# Fitting a nanobody to an MmcQ-like protein

A surface that sets acidic side chains beside leucines and alanines poses a chemical problem: a binder must cover the nonpolar groups without stripping water from charges it cannot pair. The largely helical site considered here, on an MmcQ-like protein from Geodermatophilaceae, is such a surface.

Target sequence: MDAAQAAALALALPGVTEADHHGRRSFRVGAGKVLATVPEDGVLNVMVGEDLARAVSAQPGIELLWWGQRLSGVRVQLAVVEPGQLEELLLDAWSHKAPAALRRQRGD

Starting nanobody (VHH): QVQLQESGGGLVQPGGSLRLSCAASGFTFTSYSMSWVRQAPGEGREWVSQIGAILGIPYYADSVEGRFTIARDNVKNTLYLLMDSLKSDDTAVYYCARRDLSASNWAKAYWGQGTQVTVSS

Backbone model:
């Protein structure tokens, strides 16, 4: 999977827009909450909940993402990750960041 | 609780077609990629196909690509497998499966009771 495919998945989620974040691509929902960023070519940071981040961190192409001492999600190697798993990671991040109204529209 | 119920299996001749269905309940269907897995007599479970949660992008095992079509209906919470050009090697019990997000191992996925597909002349 490449960055264009990953961006298409993120942008298909309700209320998600792309914006610049310190010269890097970011994907945001609601009042500008970041659900994913592109820190470098071939990599996507996905702001999943702590429990999911720990559960998937042993998978090929997935590492824990730290902001200081706070576990903020996962760092994903796009060439390695299973595409269906990336979609589930993006949905988890979106569910943590999206306003309740948007989550209800998706049937949540 | 997660429930998956497969149907649509049966006996067909080589070259025939079947459509399998899987009714899903007990979880938010639209939040998960969904898979078909099969098990032939005396063998382990073999991954067949997966369909993505966000854009519905399909993926297939090499052995079925070009012959099988996976689809999902997010309104009816139903997963489908359209099987064309069936061969005797496709004889198996077919299971609808959902990933357990805590594991990459298919043995830890949720799945139903299965539906038998038999391809025989």

All structures and binding outcomes below were computed, not measured. Residues are numbered sequentially along each chain, without an antibody numbering scheme. Every swap was made in the binder, and each mutant was built on and compared with the baseline, the best design up to that point.

## 1. R99K

The prediction for R99K was that binding went sharply down. In CDR3, R99 had formed salt bridges with target E82 and E88; with lysine, the binder could not be placed reliably. Since the charge was conserved, the reach and multiple hydrogen-bond donors of arginine probably mattered.

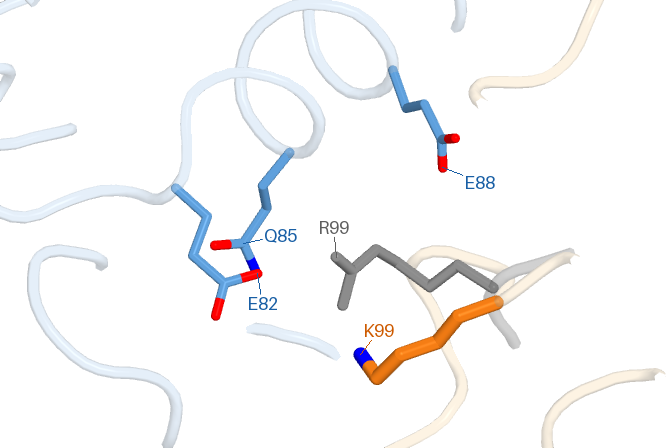
R99K beside target E82, Q85 and E88, with the old side chain gray, the new one orange and target residues blue. Throughout, dashed lines are the polar contacts of just the one model drawn; the discussion ignores those that don't recur across predictions.

## 2. S31R

Introduced into this binder, S31R was a predicted improvement. The CDR1 serine had only grazed target E88, L91 and R106, whereas arginine reached target D108 and formed a salt bridge. That pairing apparently outweighed the loss of packing between binder L55 and target A8, and S31R became the baseline.

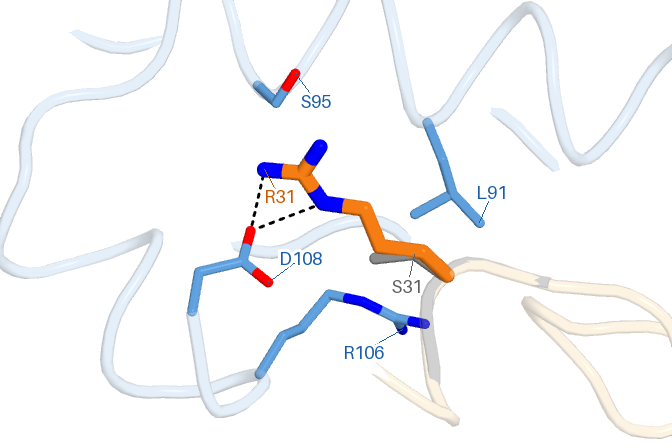
S31R with target L91, S95, R106 and D108.

## 3. T28G+L55F

The computed binding outlook for T28G+L55F was strongly negative, and no dependable complex emerged. In CDR2, L55 had rested against target L9 and A12, while T28 in CDR1 had only brushed target D108. Phenylalanine may have crowded the helix, or glycine may have loosened CDR1; the pair could not separate these effects.

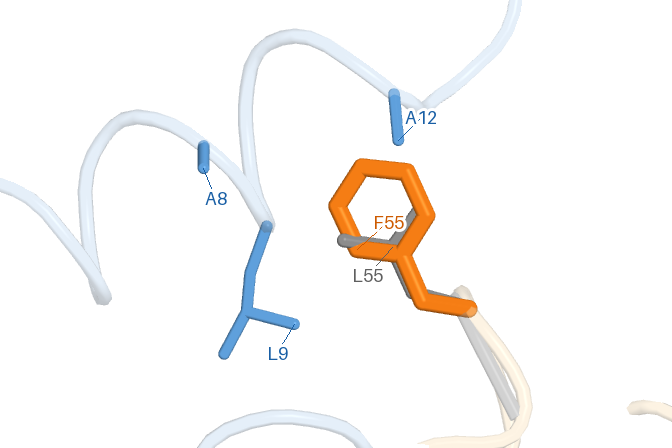
L55F with target A8, L9 and A12.

## 4. R99L

Relative to the baseline, R99L greatly lowered predicted affinity. Arginine had paired with target E82 and E88 and lain against Q85, and without it the binding geometry became uncertain. Leucine offers carboxylates neither charge nor side-chain hydrogen bonds, a likely reason for the loss.

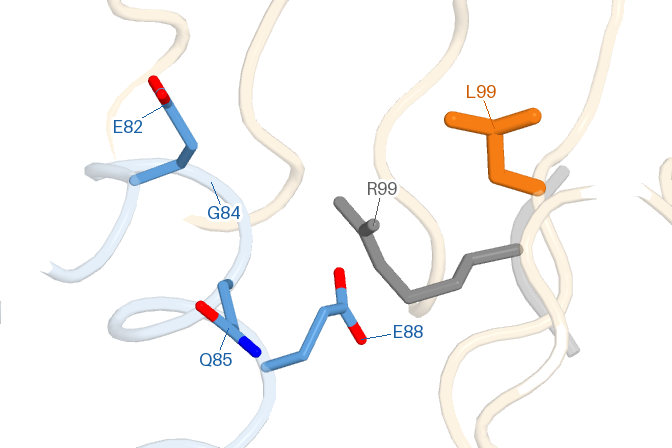
R99L with target E82, G84, Q85 and E88.

## 5. R31L

The swap R31L was made, and the modelled outcome was a steep decline in binding. Leucine could not keep the salt bridge to target D108, and the binder found no convincing placement. Serine had been tolerated without that bridge, so a nonpolar group probably carried its own penalty here.

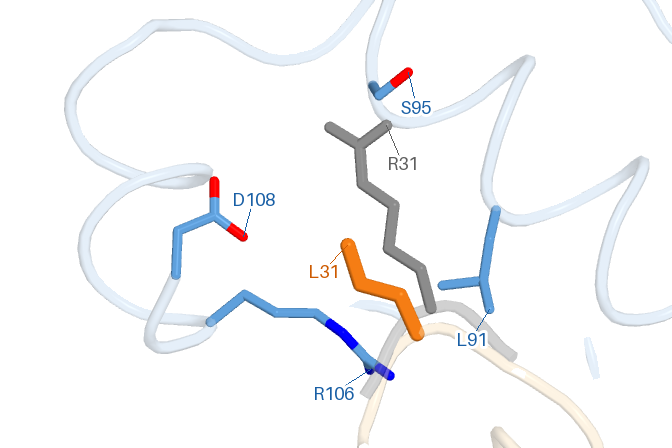
R31L with target L91, S95, R106 and D108.

## 6. T30S+Q50T

The T30S+Q50T mutant was a keeper, predicted to bind better, and it became the baseline. Position 30 retained its backbone hydrogen bond to target R106. In CDR2, Q50 had skimmed target E82 and G84, whereas T50 packed against target P83, as did binder W47. Binder R31 and S33 also gained packing on target D108 and E88, respectively. A short, branched threonine plausibly suited the proline ring, though this mutant alone could not assign credit.

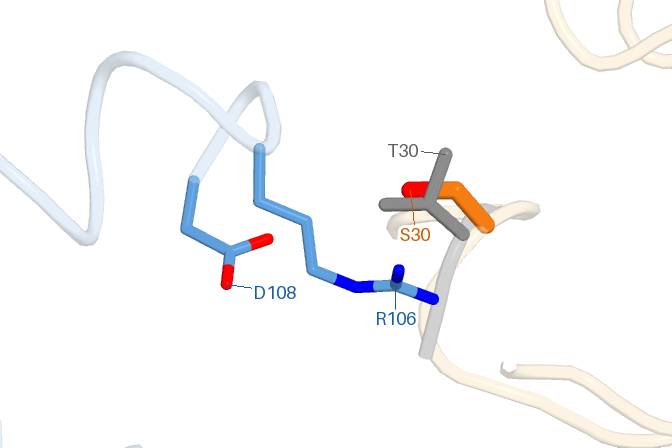
T30S with target R106 and D108.

## 7. R99T

For R99T, the computed call was that binding fell heavily. Arginine had supplied salt bridges to target E82 and E88 and a hydrogen bond to the backbone of P83; the mutant gave no trustworthy arrangement. Threonine is polar, but was presumably too short and lacked the charge to substitute.

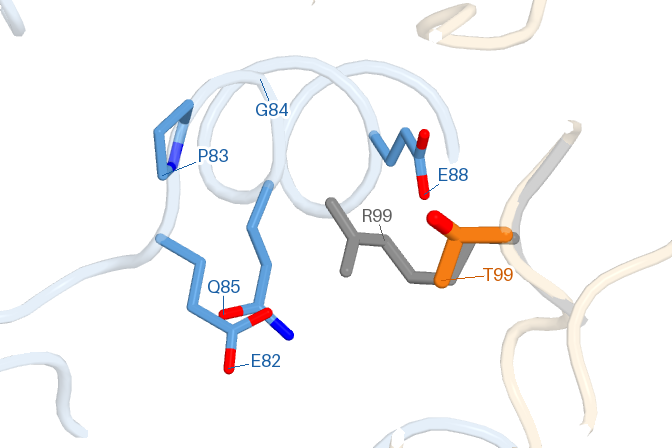
The R99T mutant laid onto the earlier design's pose, with target E82, P83, G84, Q85 and E88.

## 8. S30T

Once introduced, the reversion S30T improved predicted binding. The backbone hydrogen bond to target R106 persisted and binder R31 lost its packing on target D108, so the contacts did not explain the gain. The result did suggest that Q50T had driven the improvement in mutant 6. The baseline now carried S31R+Q50T.

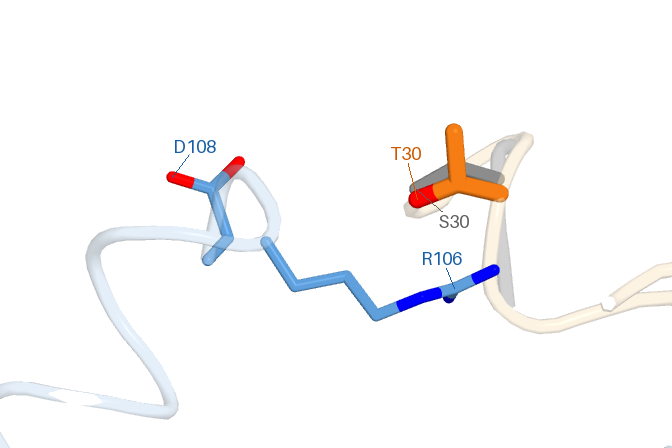
S30T with target R106 and D108.

## 9. S102R+K108L

The modelled outlook for S102R+K108L was roughly neutral. In CDR3, S102 had lightly touched target A55, and arginine made only glancing contact with L52 and A55. Position 108 had no consistent partner in either form. Binder W106 gained packing on target Q85, but the baseline stayed as it was.

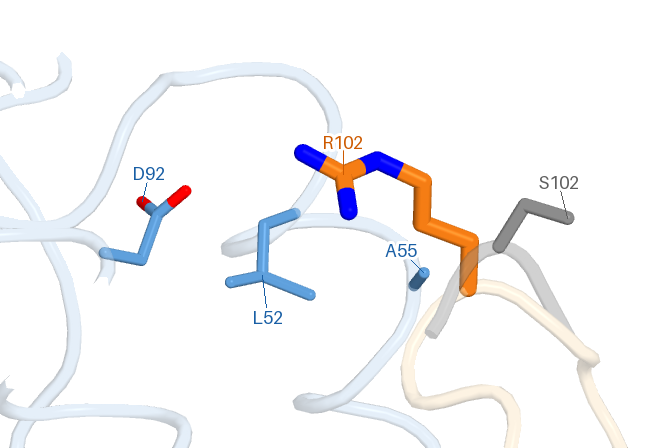
S102R with target L52, A55 and D92.

## 10. T30S+Y32H+I57D

Against the baseline, T30S+Y32H+I57D lowered expected affinity. S30 kept the backbone bond to target R106, H32 turned a faint contact with target E88 into a hydrogen bond, and binder Y59 gained one to target E87. However, binder R99 lost its bond to the backbone of target P83, and D57 put a charge where isoleucine had grazed nonpolar target L9. Either could have contributed, as could serine, already the poorer choice at position 30.

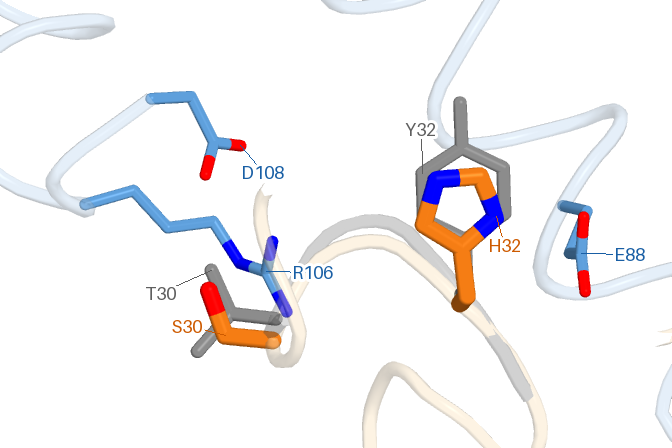
T30S and Y32H with target E88, R106 and D108.

## 11. R99W

When R99W was made, the result was a large predicted decline. In this baseline, R99 had formed a salt bridge with target E88, packed against Q85 and E88, and bonded to the backbone of P83. Tryptophan left the complex poorly defined, suggesting that bulk and a single donor could not replace a charged guanidinium group.

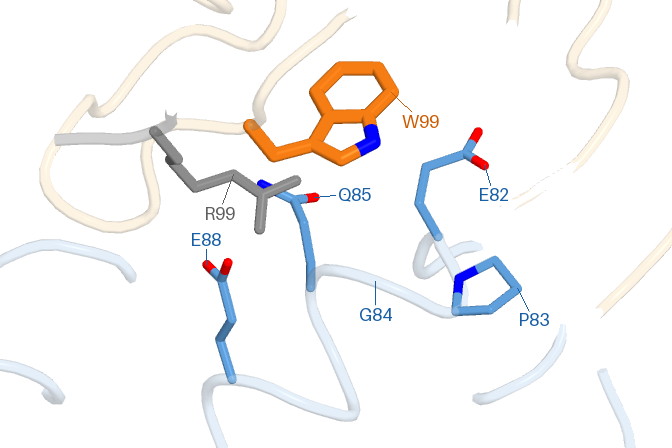
R99W with target E82, P83, G84, Q85 and E88.

## 12. L101F

The L101F mutant brought no clear gain or loss in computed binding and was not kept. The CDR3 leucine had packed against target L52 and E88. Phenylalanine lay against G84, Q85 and E88 instead, with a backbone hydrogen bond to Q59, apparently trading one set of contacts for another of similar worth.

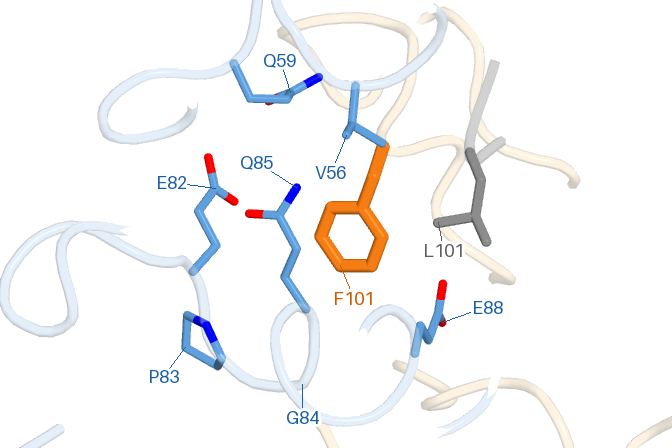
L101F, with the old binder laid onto the new pose, among target residues including Q59, G84, Q85 and E88.

## 13. G52A

The call for G52A was that predicted binding dropped steeply. This CDR2 glycine had scarcely touched target E87, yet alanine left no reliable docking. Its neighbors A53 and I54 both made backbone hydrogen bonds to E87, so an added methyl group may have obstructed that close approach or altered the loop's shape.

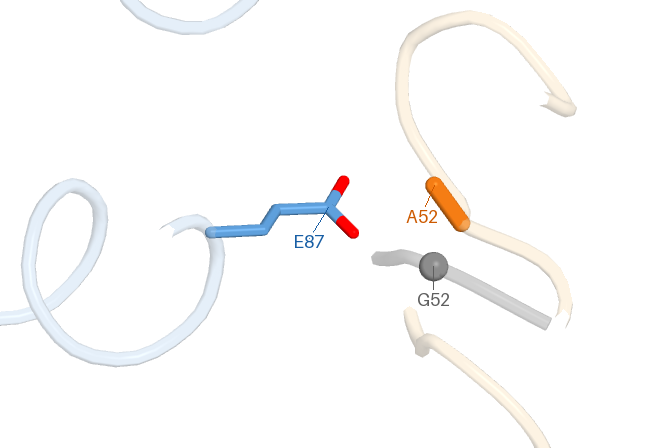
G52A with target E87.

## 14. Y59E+A103M+S104E

Introduced together, Y59E+A103M+S104E were a major setback for modelled binding. Y59 had packed against target P83, which glutamate hardly reached. Positions 103 and 104 remained in marginal contact near target Q59, while binder S33 lost its hydrogen bond to target G84 and its packing on G84 and E88. Lost aromatic packing and two extra negative charges near an acidic surface were both plausible causes.

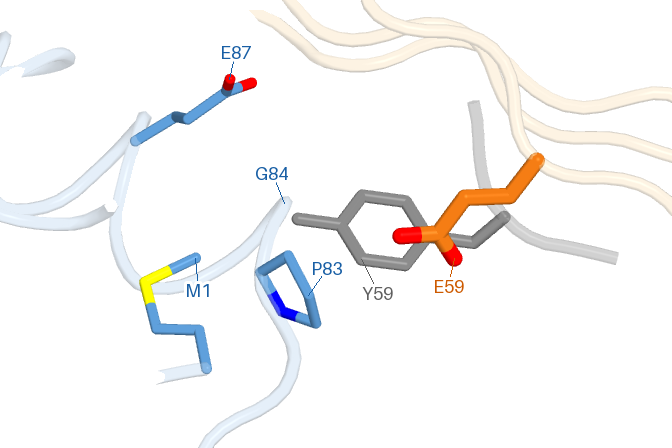
Y59E with target M1, P83, G84 and E87.

## 15. T50Q+S102R+K108L

The predicted outlook for T50Q+S102R+K108L was positive, and all three swaps entered the baseline. Position 50 gave up its packing on target P83, and position 108 still had no steady partner. R102, however, now packed against target L52 and A55, as the long hydrocarbon stem of arginine allows. Binder L101 reached target L89, and binder T28 and T30 engaged target D108, although binder S33 lost its contacts with target G84 and its packing on E88.

This mutant differed from the neutral mutant 9 only at position 50. The better residue there thus seemed to depend on CDR3: threonine with the original loop, glutamine with the altered one.

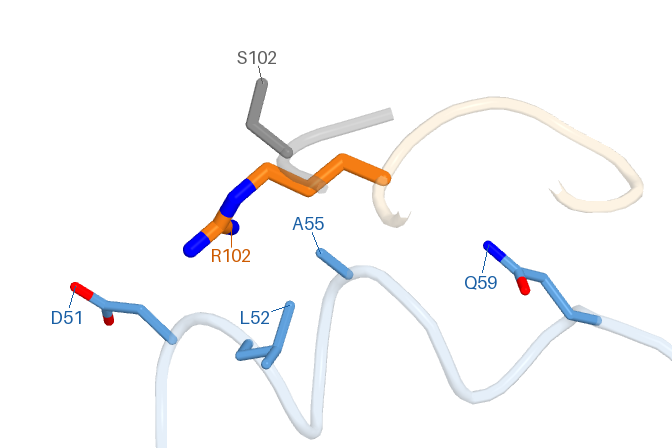
S102R with target D51, L52, A55 and Q59.

## 16. W106L

Compared with the new baseline, W106L sharply reduced computed affinity. The CDR3 tryptophan had covered target E82, G84, Q85 and E88 and hydrogen-bonded to E88; leucine merely brushed Q59 and Q85. Binder L101 and R102 also lost contacts, and gains at S33 and Q50 did not compensate. The indole probably suited this patch by combining a broad face with a hydrogen-bond donor.

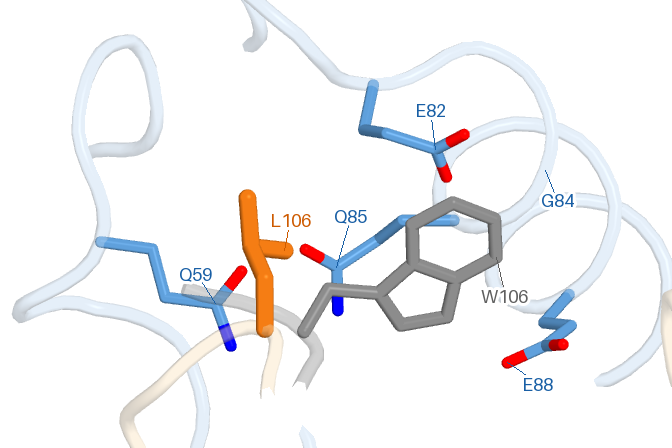
W106L with target Q59, E82, G84, Q85 and E88.

## 17. Y32F+S33G+A53S

The binder received Y32F+S33G+A53S, and predicted binding declined. Position 32 still only grazed target E88, and S53 preserved the backbone bonds to target E87 and R106. G33 lacked serine's backbone bond to E88, and binder Y59 lost its packing on target P83. A more flexible CDR1 was one possible cause, but no swap was tested alone.

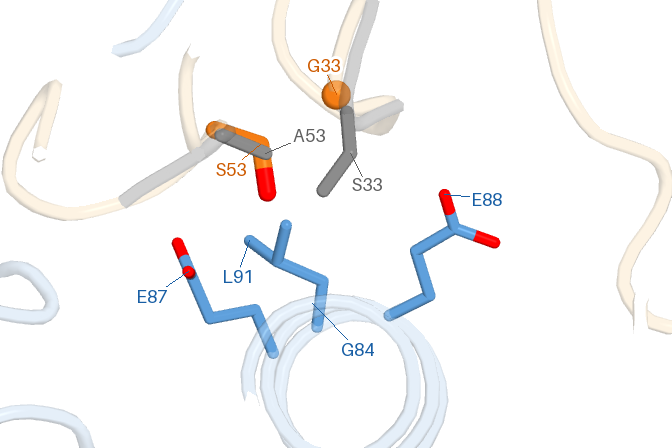
A53S and S33G with target G84, E87, E88 and L91.

## 18. Y32H+D100S

The Y32H+D100S mutant was one to drop, expected to bind worse. Position 32 stayed at the fringe of target E88, and position 100 made no lasting target contact before or after. Binder T28 and T30 lost their contacts with target D108, while T30 gained a bond to the backbone of target R106. The effect was probably indirect, through loop shape.

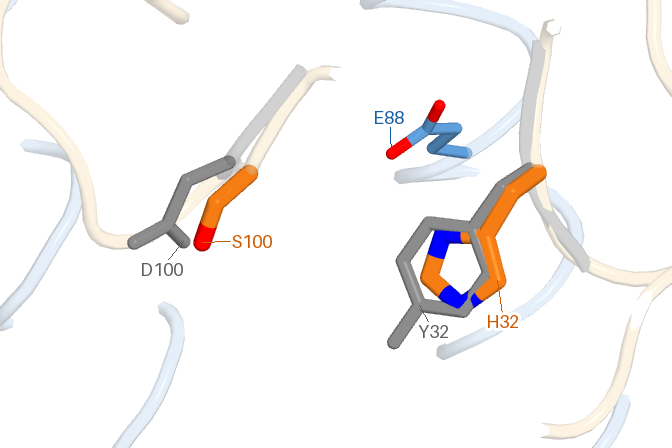
Y32H and D100S with target E88.

## The resulting design

Mutant 15 was the best overall, with a confidently modelled interface and far better predicted binding than the start. Because positions 30 and 50 had reverted, its net change was S31R+S102R+K108L.

Final sequence: QVQLQESGGGLVQPGGSLRLSCAASGFTFTRYSMSWVRQAPGEGREWVSQIGAILGIPYYADSVEGRFTIARDNVKNTLYLLMDSLKSDDTAVYYCARRDLRASNWALAYWGQGTQVTVSS

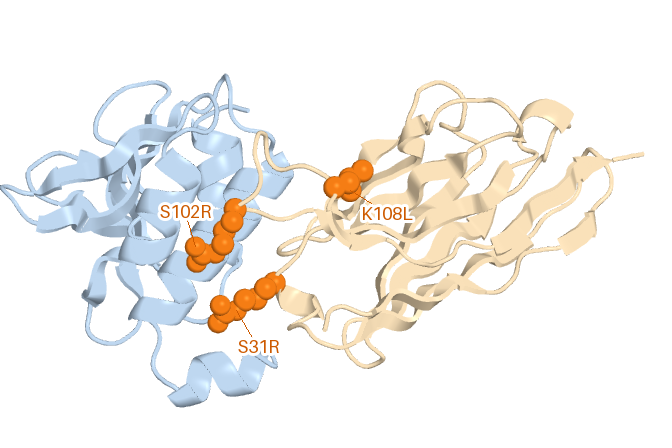
The final complex, with the target pale blue, the binder pale orange and side chains that differ from the start as orange spheres.

## What this target wants from a binder

Near the target's acidic groups, the predictions favored long or broad side chains that donate hydrogen bonds: binder R31 for target D108, and binder W106 for the patch from E82 to E88. They also favored arginine at binder position 99 over lysine, leucine, threonine and tryptophan, although those comparisons used earlier baselines and R99 was not among the final design's main contacts.

The nonpolar patches were met by hydrocarbon. Binder I54 and L55 covered the region around target L9 and A12, binder Y59 lay on target P83, and binder L101 and R102 shared the region around target L52, with phenylalanine tolerated at 101. Backbone hydrogen bonds from binder T30, S33, A53 and I54 tied the loops to target E87, E88 and R106, and the predictions preferred threonine at 30 and glycine at 52. The choice at 50 depended on context, and K108L was never assessed alone.

The predictions argued against leucine at 31 or 106 and against even a methyl group at 52. With less certainty, because the swaps came in groups, they also disfavored added acidic residues, new glycines in CDR1, phenylalanine at 55 and replacement of Y32.